# Mutating a nanobody against a bacterial pyrophosphohydrolase

The nanobody covered a patch of helices and loops, rich in acidic side chains, on bacterial guanosine-3',5'-bis(diphosphate) 3'-pyrophosphohydrolase. All structures and binding effects described here were inferred by computation, not observed.

Target: MSTLERAIVVAARAHEGQYDKGGSAYILHPLRVMMRVCTPEQRIVAVLHDVLEDTPLTVADLAREGFPLKILAALLSLSRRDGESYEAFVVRLGDDPLAREVKLADLADNSDLTRIPSPGPADLARLSRYQQASAYLQALA

Starting nanobody: EVQLVESGGGLVQTGDSLRLSCAASGSILRPFSAAWFRQAPGKQRELVARVRPSGAIYYADFAKVRFTISRDTAKQTVYLQMSSLRPEDTAVYYCAVYQPKEWYWGQGTQVTVSS

Modelled complex:
Amino acid sequence: MSTLERAIVVAARAHEGQYDKGGSAYILHPLRVMMRVCTPEQRIVAVLHDVLEDTPLTVADLAREGFPLKILAALLSLSRRDGESYEAFVVRLGDDPLAREVKLADLADNSDLTRIPSPGPADLARLSRYQQASAYLQALA
Amino acid sequence: EVQLVESGGGLVQTGDSLRLSCAASGSILRPFSAAWFRQAPGKQRELVARVRPSGAIYYADFAKVRFTISRDTAKQTVYLQMSSLRPEDTAVYYCAVYQPKEWYWGQGTQVTVSS
């Protein structure tokens, strides 16, 4: 059975060498999202939430680390499928309460304008989409 | 900063093949997702094929039999081999890489397939 500490180690190794748009180490984003949620399960999902999307690790790799099916299911729900619209993705993940809570925290971190010093039209369009997703998910809670 | 340069587009006849290439420059984007999208006149940009960091590959239904995506990670290059081209494949083809949490786009290369 894997721990929060193990999840942090796995995420940090998987994201090593990745950077966000502002040039900061990418691992800082999963860590900030982890700090926005409260339960141990939520924190494990939060710190791992981009691993399947953004790194070579697979769900089989995470299963070998000992993460239980509830965690793996939430991580899969948080991974957008190929060909899936953003709106369909948000609706689908909203059906998993664990994924929903983590996604709300993810959207909050992604919407932080203090890390976007000169937002352009693409940034504002993305922010609007995040606000709509947050409203939808909050209505389900 | 990622820059993407597409090449290999052009005018061809129905049934011809083309190979599109996309070279990434700037910082290393391995093992990020790489993809090809296309946009026909008056239509929305649509995913053609994607290779994920795990190596898993997705093809849209229209591309599944006729197109092949591949990646040469040593050269930071992504290819789209298109065969049995049809007039309906006429579009601007865009190389894209997914770097958390957004797609970065090349300028596009025109593919035109005549009858």

Numbering is sequential along each chain, not an antibody scheme. Initially, the binder's CDR1 rested on target Gln18 and Pro56, while Arg50 and Arg52 in CDR2 formed salt bridges with target Glu53 and Asp82. In CDR3, Lys101 paired with target Asp50 and Asp106, and Glu102 with target Lys21 and Arg126. Each mutant was made from the best nanobody so far, called the baseline.

## 1. Ser33→Thr + Tyr104→Asn

With these mutations, recognition was predicted to deteriorate sharply. No reliable pose emerged. Binder Ser33 had lacked steady contacts and Tyr104 had only grazed target Lys21, so the contacts left the loss unexplained.

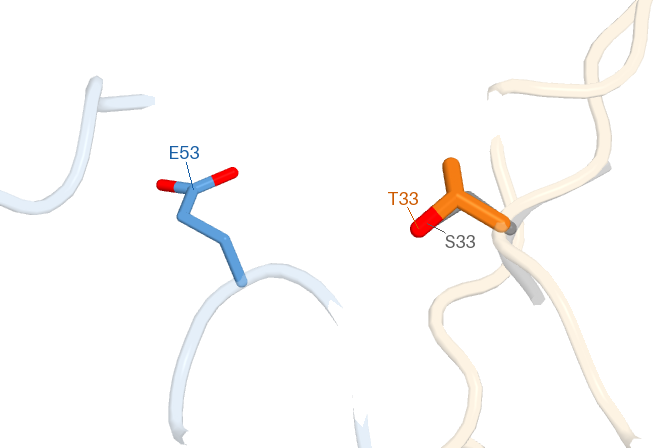
Ser33→Thr is shown near target Glu53, with the old side chain gray, the new orange and the target blue. Dashes in these pictures mark polar contacts in a single prediction; the text follows the consensus of the predictions, so the two can differ.

## 2. Ser54→Thr + Lys101→Arg

Introducing this pair greatly lowered predicted affinity, and the binder could not be placed confidently. Its Ser54 had been peripheral, whereas Lys101 had packed against target His29 and bridged two aspartates, where arginine's broader head may have fitted poorly.

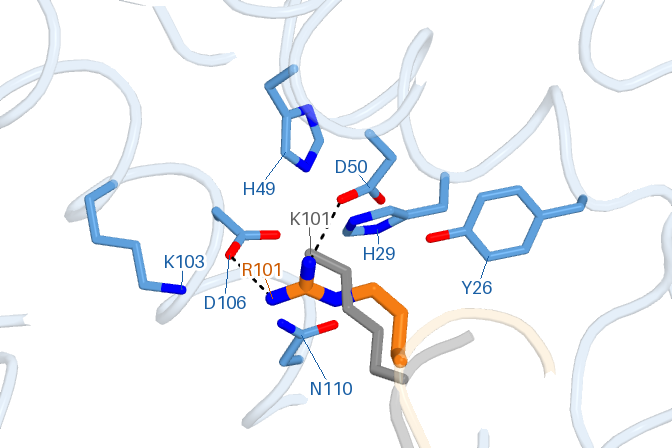
Lys101→Arg is shown with target His29, Asp50 and Asp106.

## 3. Leu29→Phe + Tyr98→Trp

These mutations left the nanobody a stronger predicted binder and were carried forward. In CDR1, Leu29 had made no steady contact, but the phenylalanine ring lay against target Gln18, Tyr26 and Asp54. In CDR3, Trp98 kept tyrosine's packing on target Glu53 and added a hydrogen bond to Asp54. Either could have helped.

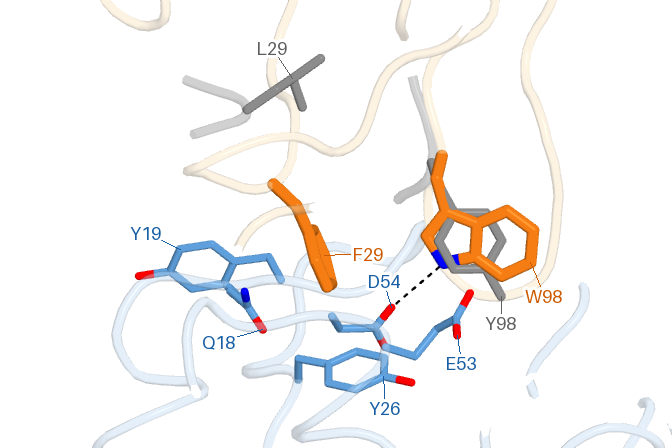
Leu29→Phe + Tyr98→Trp is shown with target Gln18, Tyr26, Glu53 and Asp54.

## 4. Pro100→Gly + Tyr104→Glu

Against the baseline, this mutant was computed to bind far better, and replaced it. Yet binder Gly100 only brushed target Tyr26 and Asp54, where proline had packed, and Glu104 made no steady contact. Glycine's flexibility may have let CDR3 settle, though neither mutation was isolated.

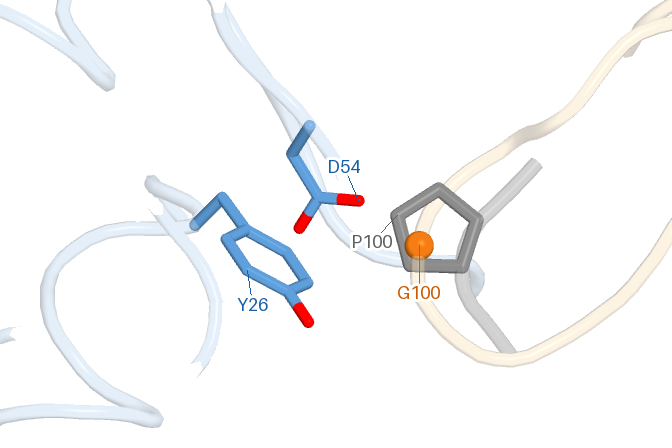
Pro100→Gly is shown with target Tyr26 and Asp54.

## 5. Phe29→Pro + Trp98→Tyr

With this pair, recognition was expected to deteriorate. Binder Pro29 kept target Gln18 but lost Tyr26 and Asp54, probably for lack of reach. Binder Tyr98 traded the hydrogen bond to target Asp54 for packing on Glu53.

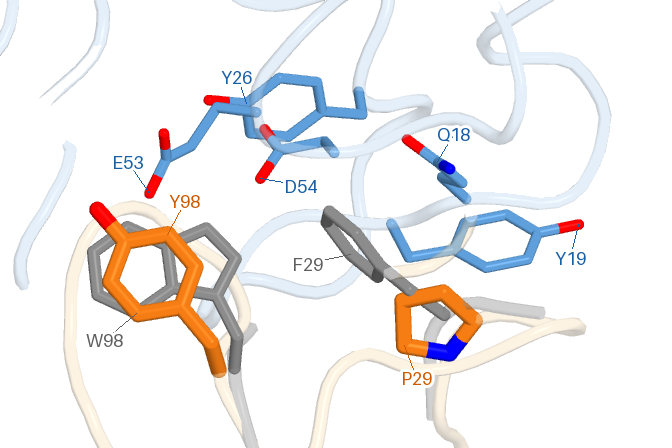
Phe29→Pro + Trp98→Tyr is shown with target Gln18, Tyr26, Glu53 and Asp54.

## 6. Trp98→Tyr + Glu104→Tyr

Restoring both tyrosines raised predicted affinity, giving a new baseline. Neither touched the target more than lightly, but target Asp54 now hydrogen-bonded to the backbone of binder Gly100 instead of Trp98. Removing the bulky indole may have allowed that exchange.

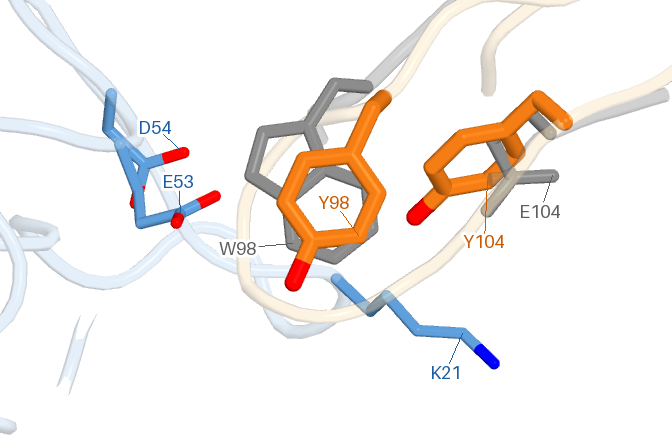
Trp98→Tyr + Glu104→Tyr is shown with target Lys21, Glu53 and Asp54.

## 7. Phe29→Pro + Pro53→Ala

These mutations left a far weaker predicted binder. Its Pro29 reached only target Gln18, and Ala53 in CDR2 lay on target Thr55 and Pro56 instead of Asp54 and Thr55. Binder Gly100 also lost its hydrogen bond, suggesting a loosened hold around target Asp54.

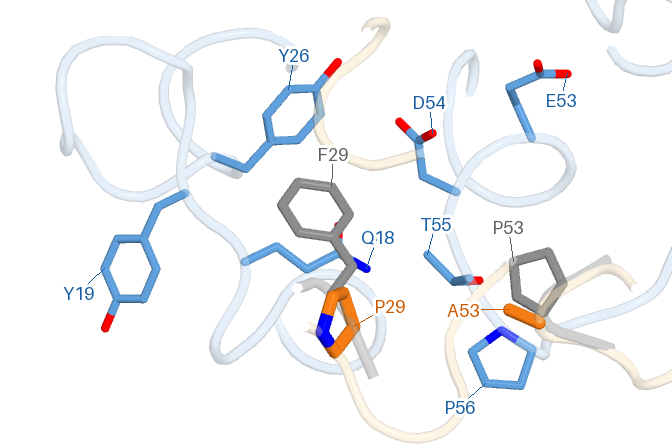
Phe29→Pro + Pro53→Ala is shown with target Gln18, Tyr26, Asp54 and Thr55.

## 8. Arg50→Phe + Pro53→Thr

Modelled binding was far worse than the baseline's, with no dependable pose. Phenylalanine could not replace binder Arg50's salt bridge to target Asp82, and losing the rigid proline may have loosened CDR2.

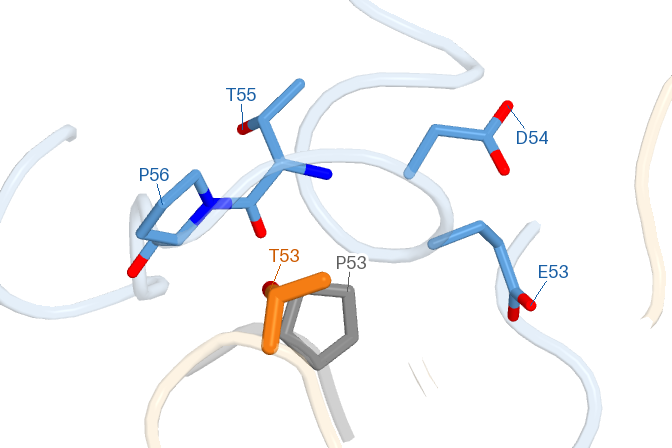
Pro53→Thr is laid onto the baseline pose beside target Asp54 and Thr55.

## 9. Tyr98→Arg + Lys101→Arg

With both arginines present, recognition was predicted to deteriorate greatly. Binder Arg98 gained salt bridges to target Glu53 and Asp54. Binder Arg101 kept lysine's bridges but lost packing on target His29 and Asn110 and approached the positive target Lys103. Poorer fit and repulsion may have outweighed the gains.

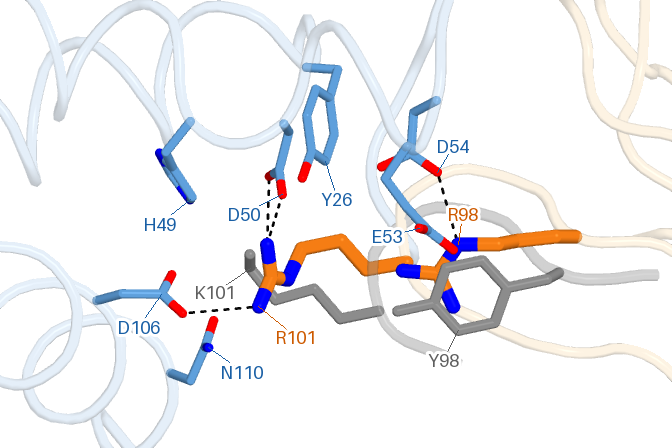
Tyr98→Arg + Lys101→Arg is shown with target Asp50, Glu53, Asp54 and Asp106.

## 10. Phe29→Ser + Ser54→Asn

Introducing these mutations cut predicted affinity steeply. Binder Asn54 rested on target Pro56 as serine had, but the small Ser29 only skimmed target Gln18, and Gly100's hydrogen bond disappeared. The missing ring seemed the likelier cause.

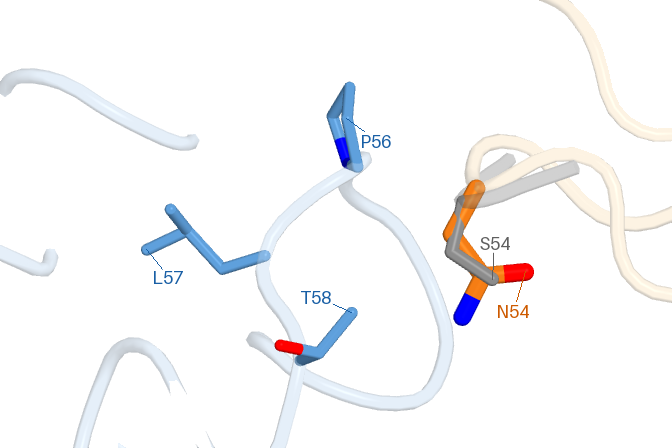
Ser54→Asn is shown with target Pro56, Leu57 and Thr58.

## 11. Phe29→Ser + Pro53→Ala

This combination left a much weaker binder in the model. Its Ser29 gave up the ring's packing, and target Asp54 again lost its contacts with binder positions 29, 53 and 100.

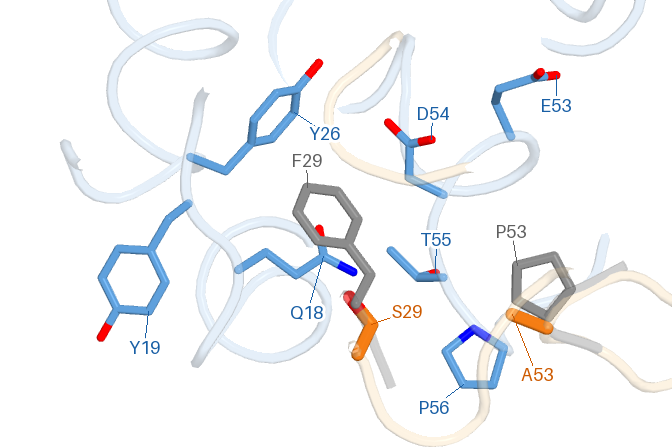
Phe29→Ser + Pro53→Ala is shown with target Gln18, Tyr26, Asp54 and Thr55.

## 12. Phe29→Leu + Tyr98→Phe

Relative to the baseline, computed binding was far worse. Binder Leu29 reached target Gln18 and Asp54 but missed Tyr26, position 98 stayed marginal, and Gly100's hydrogen bond vanished. Hydrophobicity alone may not have sufficed at 29, although the lost tyrosine hydroxyl could also have mattered.

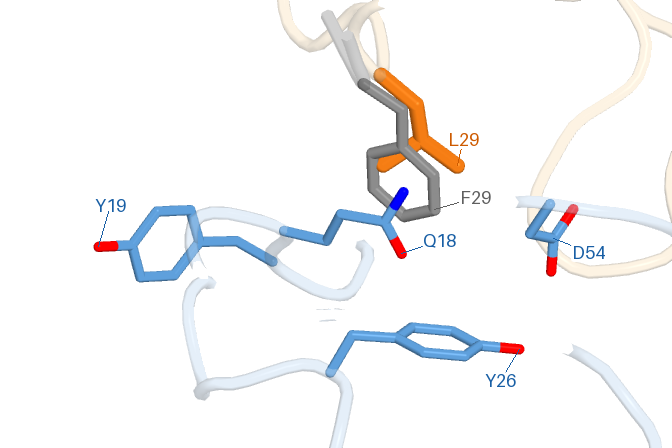
Phe29→Leu is shown with target Gln18, Tyr26 and Asp54.

## 13. Phe29→Ile + Arg52→Tyr

After these changes, recognition was expected to fall sharply, and the pose was uncertain. The binder lost both the Phe29 ring and Arg52, which had bridged target Glu53 and Asp82 and hydrogen-bonded to the backbone of target Arg80.

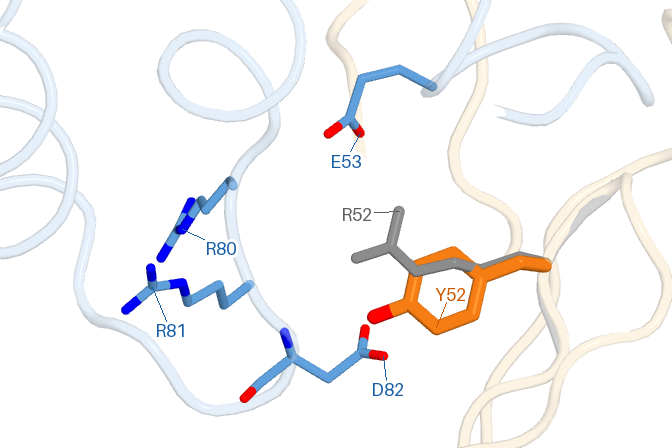
Arg52→Tyr is laid onto the baseline pose beside target Glu53, Arg80 and Asp82.

## 14. Arg52→Gly + Tyr98→Arg

Introducing this pair lowered modelled affinity greatly. Binder Gly52 had no lasting contact, and Arg98 sat near the like-charged target Arg80. A positive charge elsewhere apparently could not stand in for Arg52.

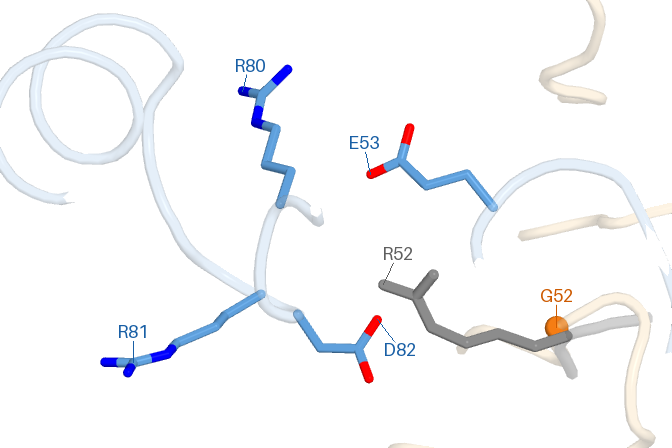
Arg52→Gly is shown with target Glu53, Arg80 and Asp82.

## 15. Arg50→Ser + Arg52→Ile

These mutations left a far weaker predicted binder without a trustworthy pose. Neither neutral side chain could form salt bridges with target Glu53 or Asp82, which probably left CDR2 unanchored.

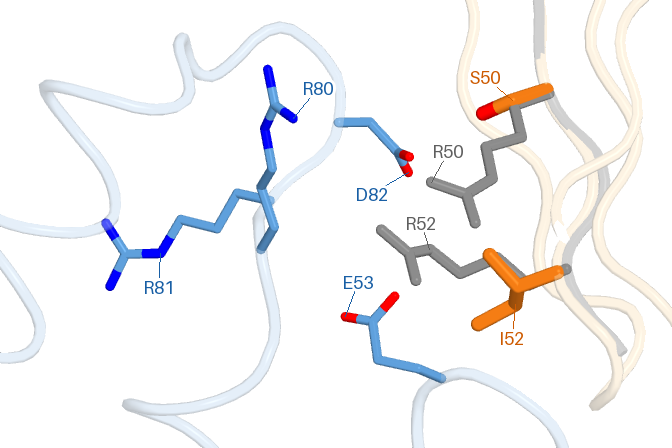
Arg50→Ser + Arg52→Ile is laid onto the baseline pose beside target Glu53 and Asp82.

## 16. Arg52→Tyr + Lys101→Arg

This mutant was predicted to bind far worse than the baseline and could not be positioned reliably. Two of the binder's salt-bridging residues changed together, so their effects could not be separated.

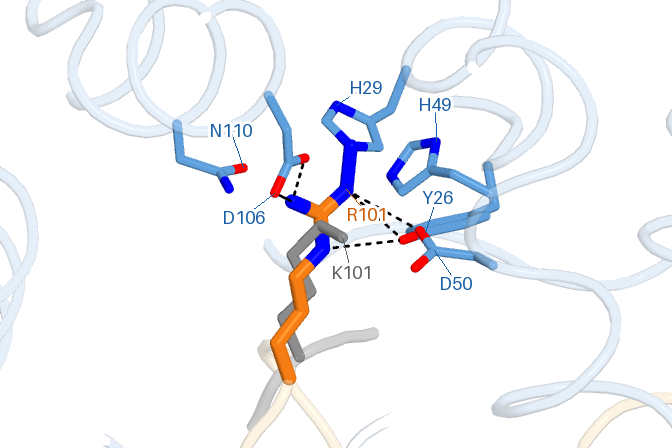
Lys101→Arg is shown with target His49, Asp50 and Asp106.

## 17. Phe29→Tyr + Gly100→Leu

With these substitutions, computed recognition deteriorated steeply. Binder Leu100 kept the backbone hydrogen bond and packed against target Gln18, Tyr26 and Asp54. Binder Tyr29 lost the latter two and hydrogen-bonded to the backbone of target Tyr19. The enlarged side chains may have competed for one surface.

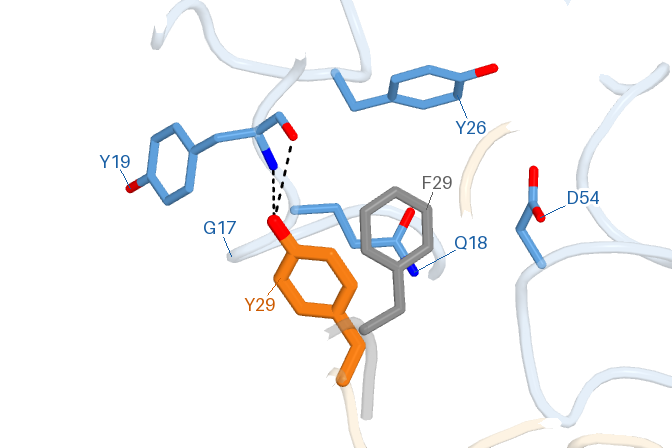
Phe29→Tyr is shown with target Gln18, Tyr19 and Tyr26.

## 18. Ser27→Asn + Pro53→Asp

Introducing these mutations lowered predicted affinity, although binder Asn27 and Asp53 gained hydrogen bonds to the backbones of target Tyr19 and Thr55, respectively. Placing a carboxylate beside target Asp54, or losing proline's rigidity, may have cost more.

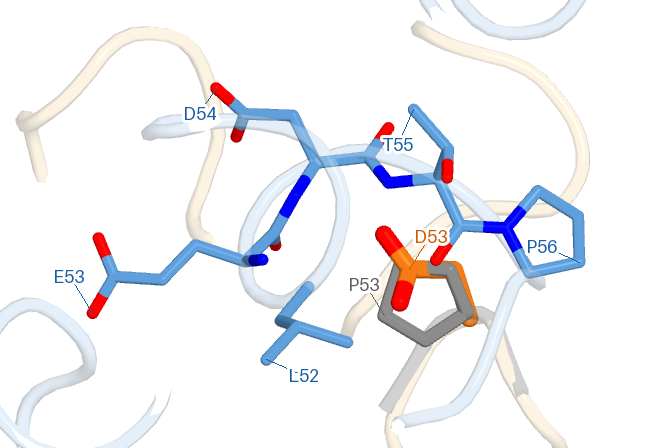
Pro53→Asp is shown with target Glu53, Asp54 and Thr55.

## The resulting design and the target's preferences

The best design was mutant 6: EVQLVESGGGLVQTGDSLRLSCAASGSIFRPFSAAWFRQAPGKQRELVARVRPSGAIYYADFAKVRFTISRDTAKQTVYLQMSSLRPEDTAVYYCAVYQGKEWYWGQGTQVTVSS

It differed from the start only by Leu29→Phe + Pro100→Gly and was predicted to bind far better, with a confidently modelled interface.

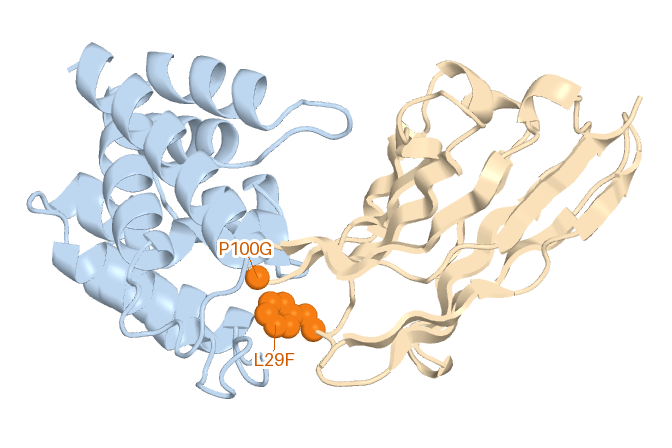
The whole complex is shown with the target pale blue, the binder pale orange and the changed side chains as orange spheres.

The predictions favored positive binder side chains at specific acidic sites: Arg50 at target Asp82, Arg52 at target Glu53 and Asp82, and Lys101 at target Asp50 and Asp106. Binder Glu102, never varied, complemented target Lys21 and Arg126. Around target Asp54, they favored a binder with a phenylalanine ring at 29, proline at 53 and glycine at 100, whose backbone supplied a hydrogen bond.

They disfavored designs that removed the CDR2 arginines, put arginine at 98 or 101, replaced Phe29, enlarged Gly100 or made position 53 acidic. Because mutations came in pairs, these preferences remained inferences, and extra contacts alone did not ensure better predicted binding.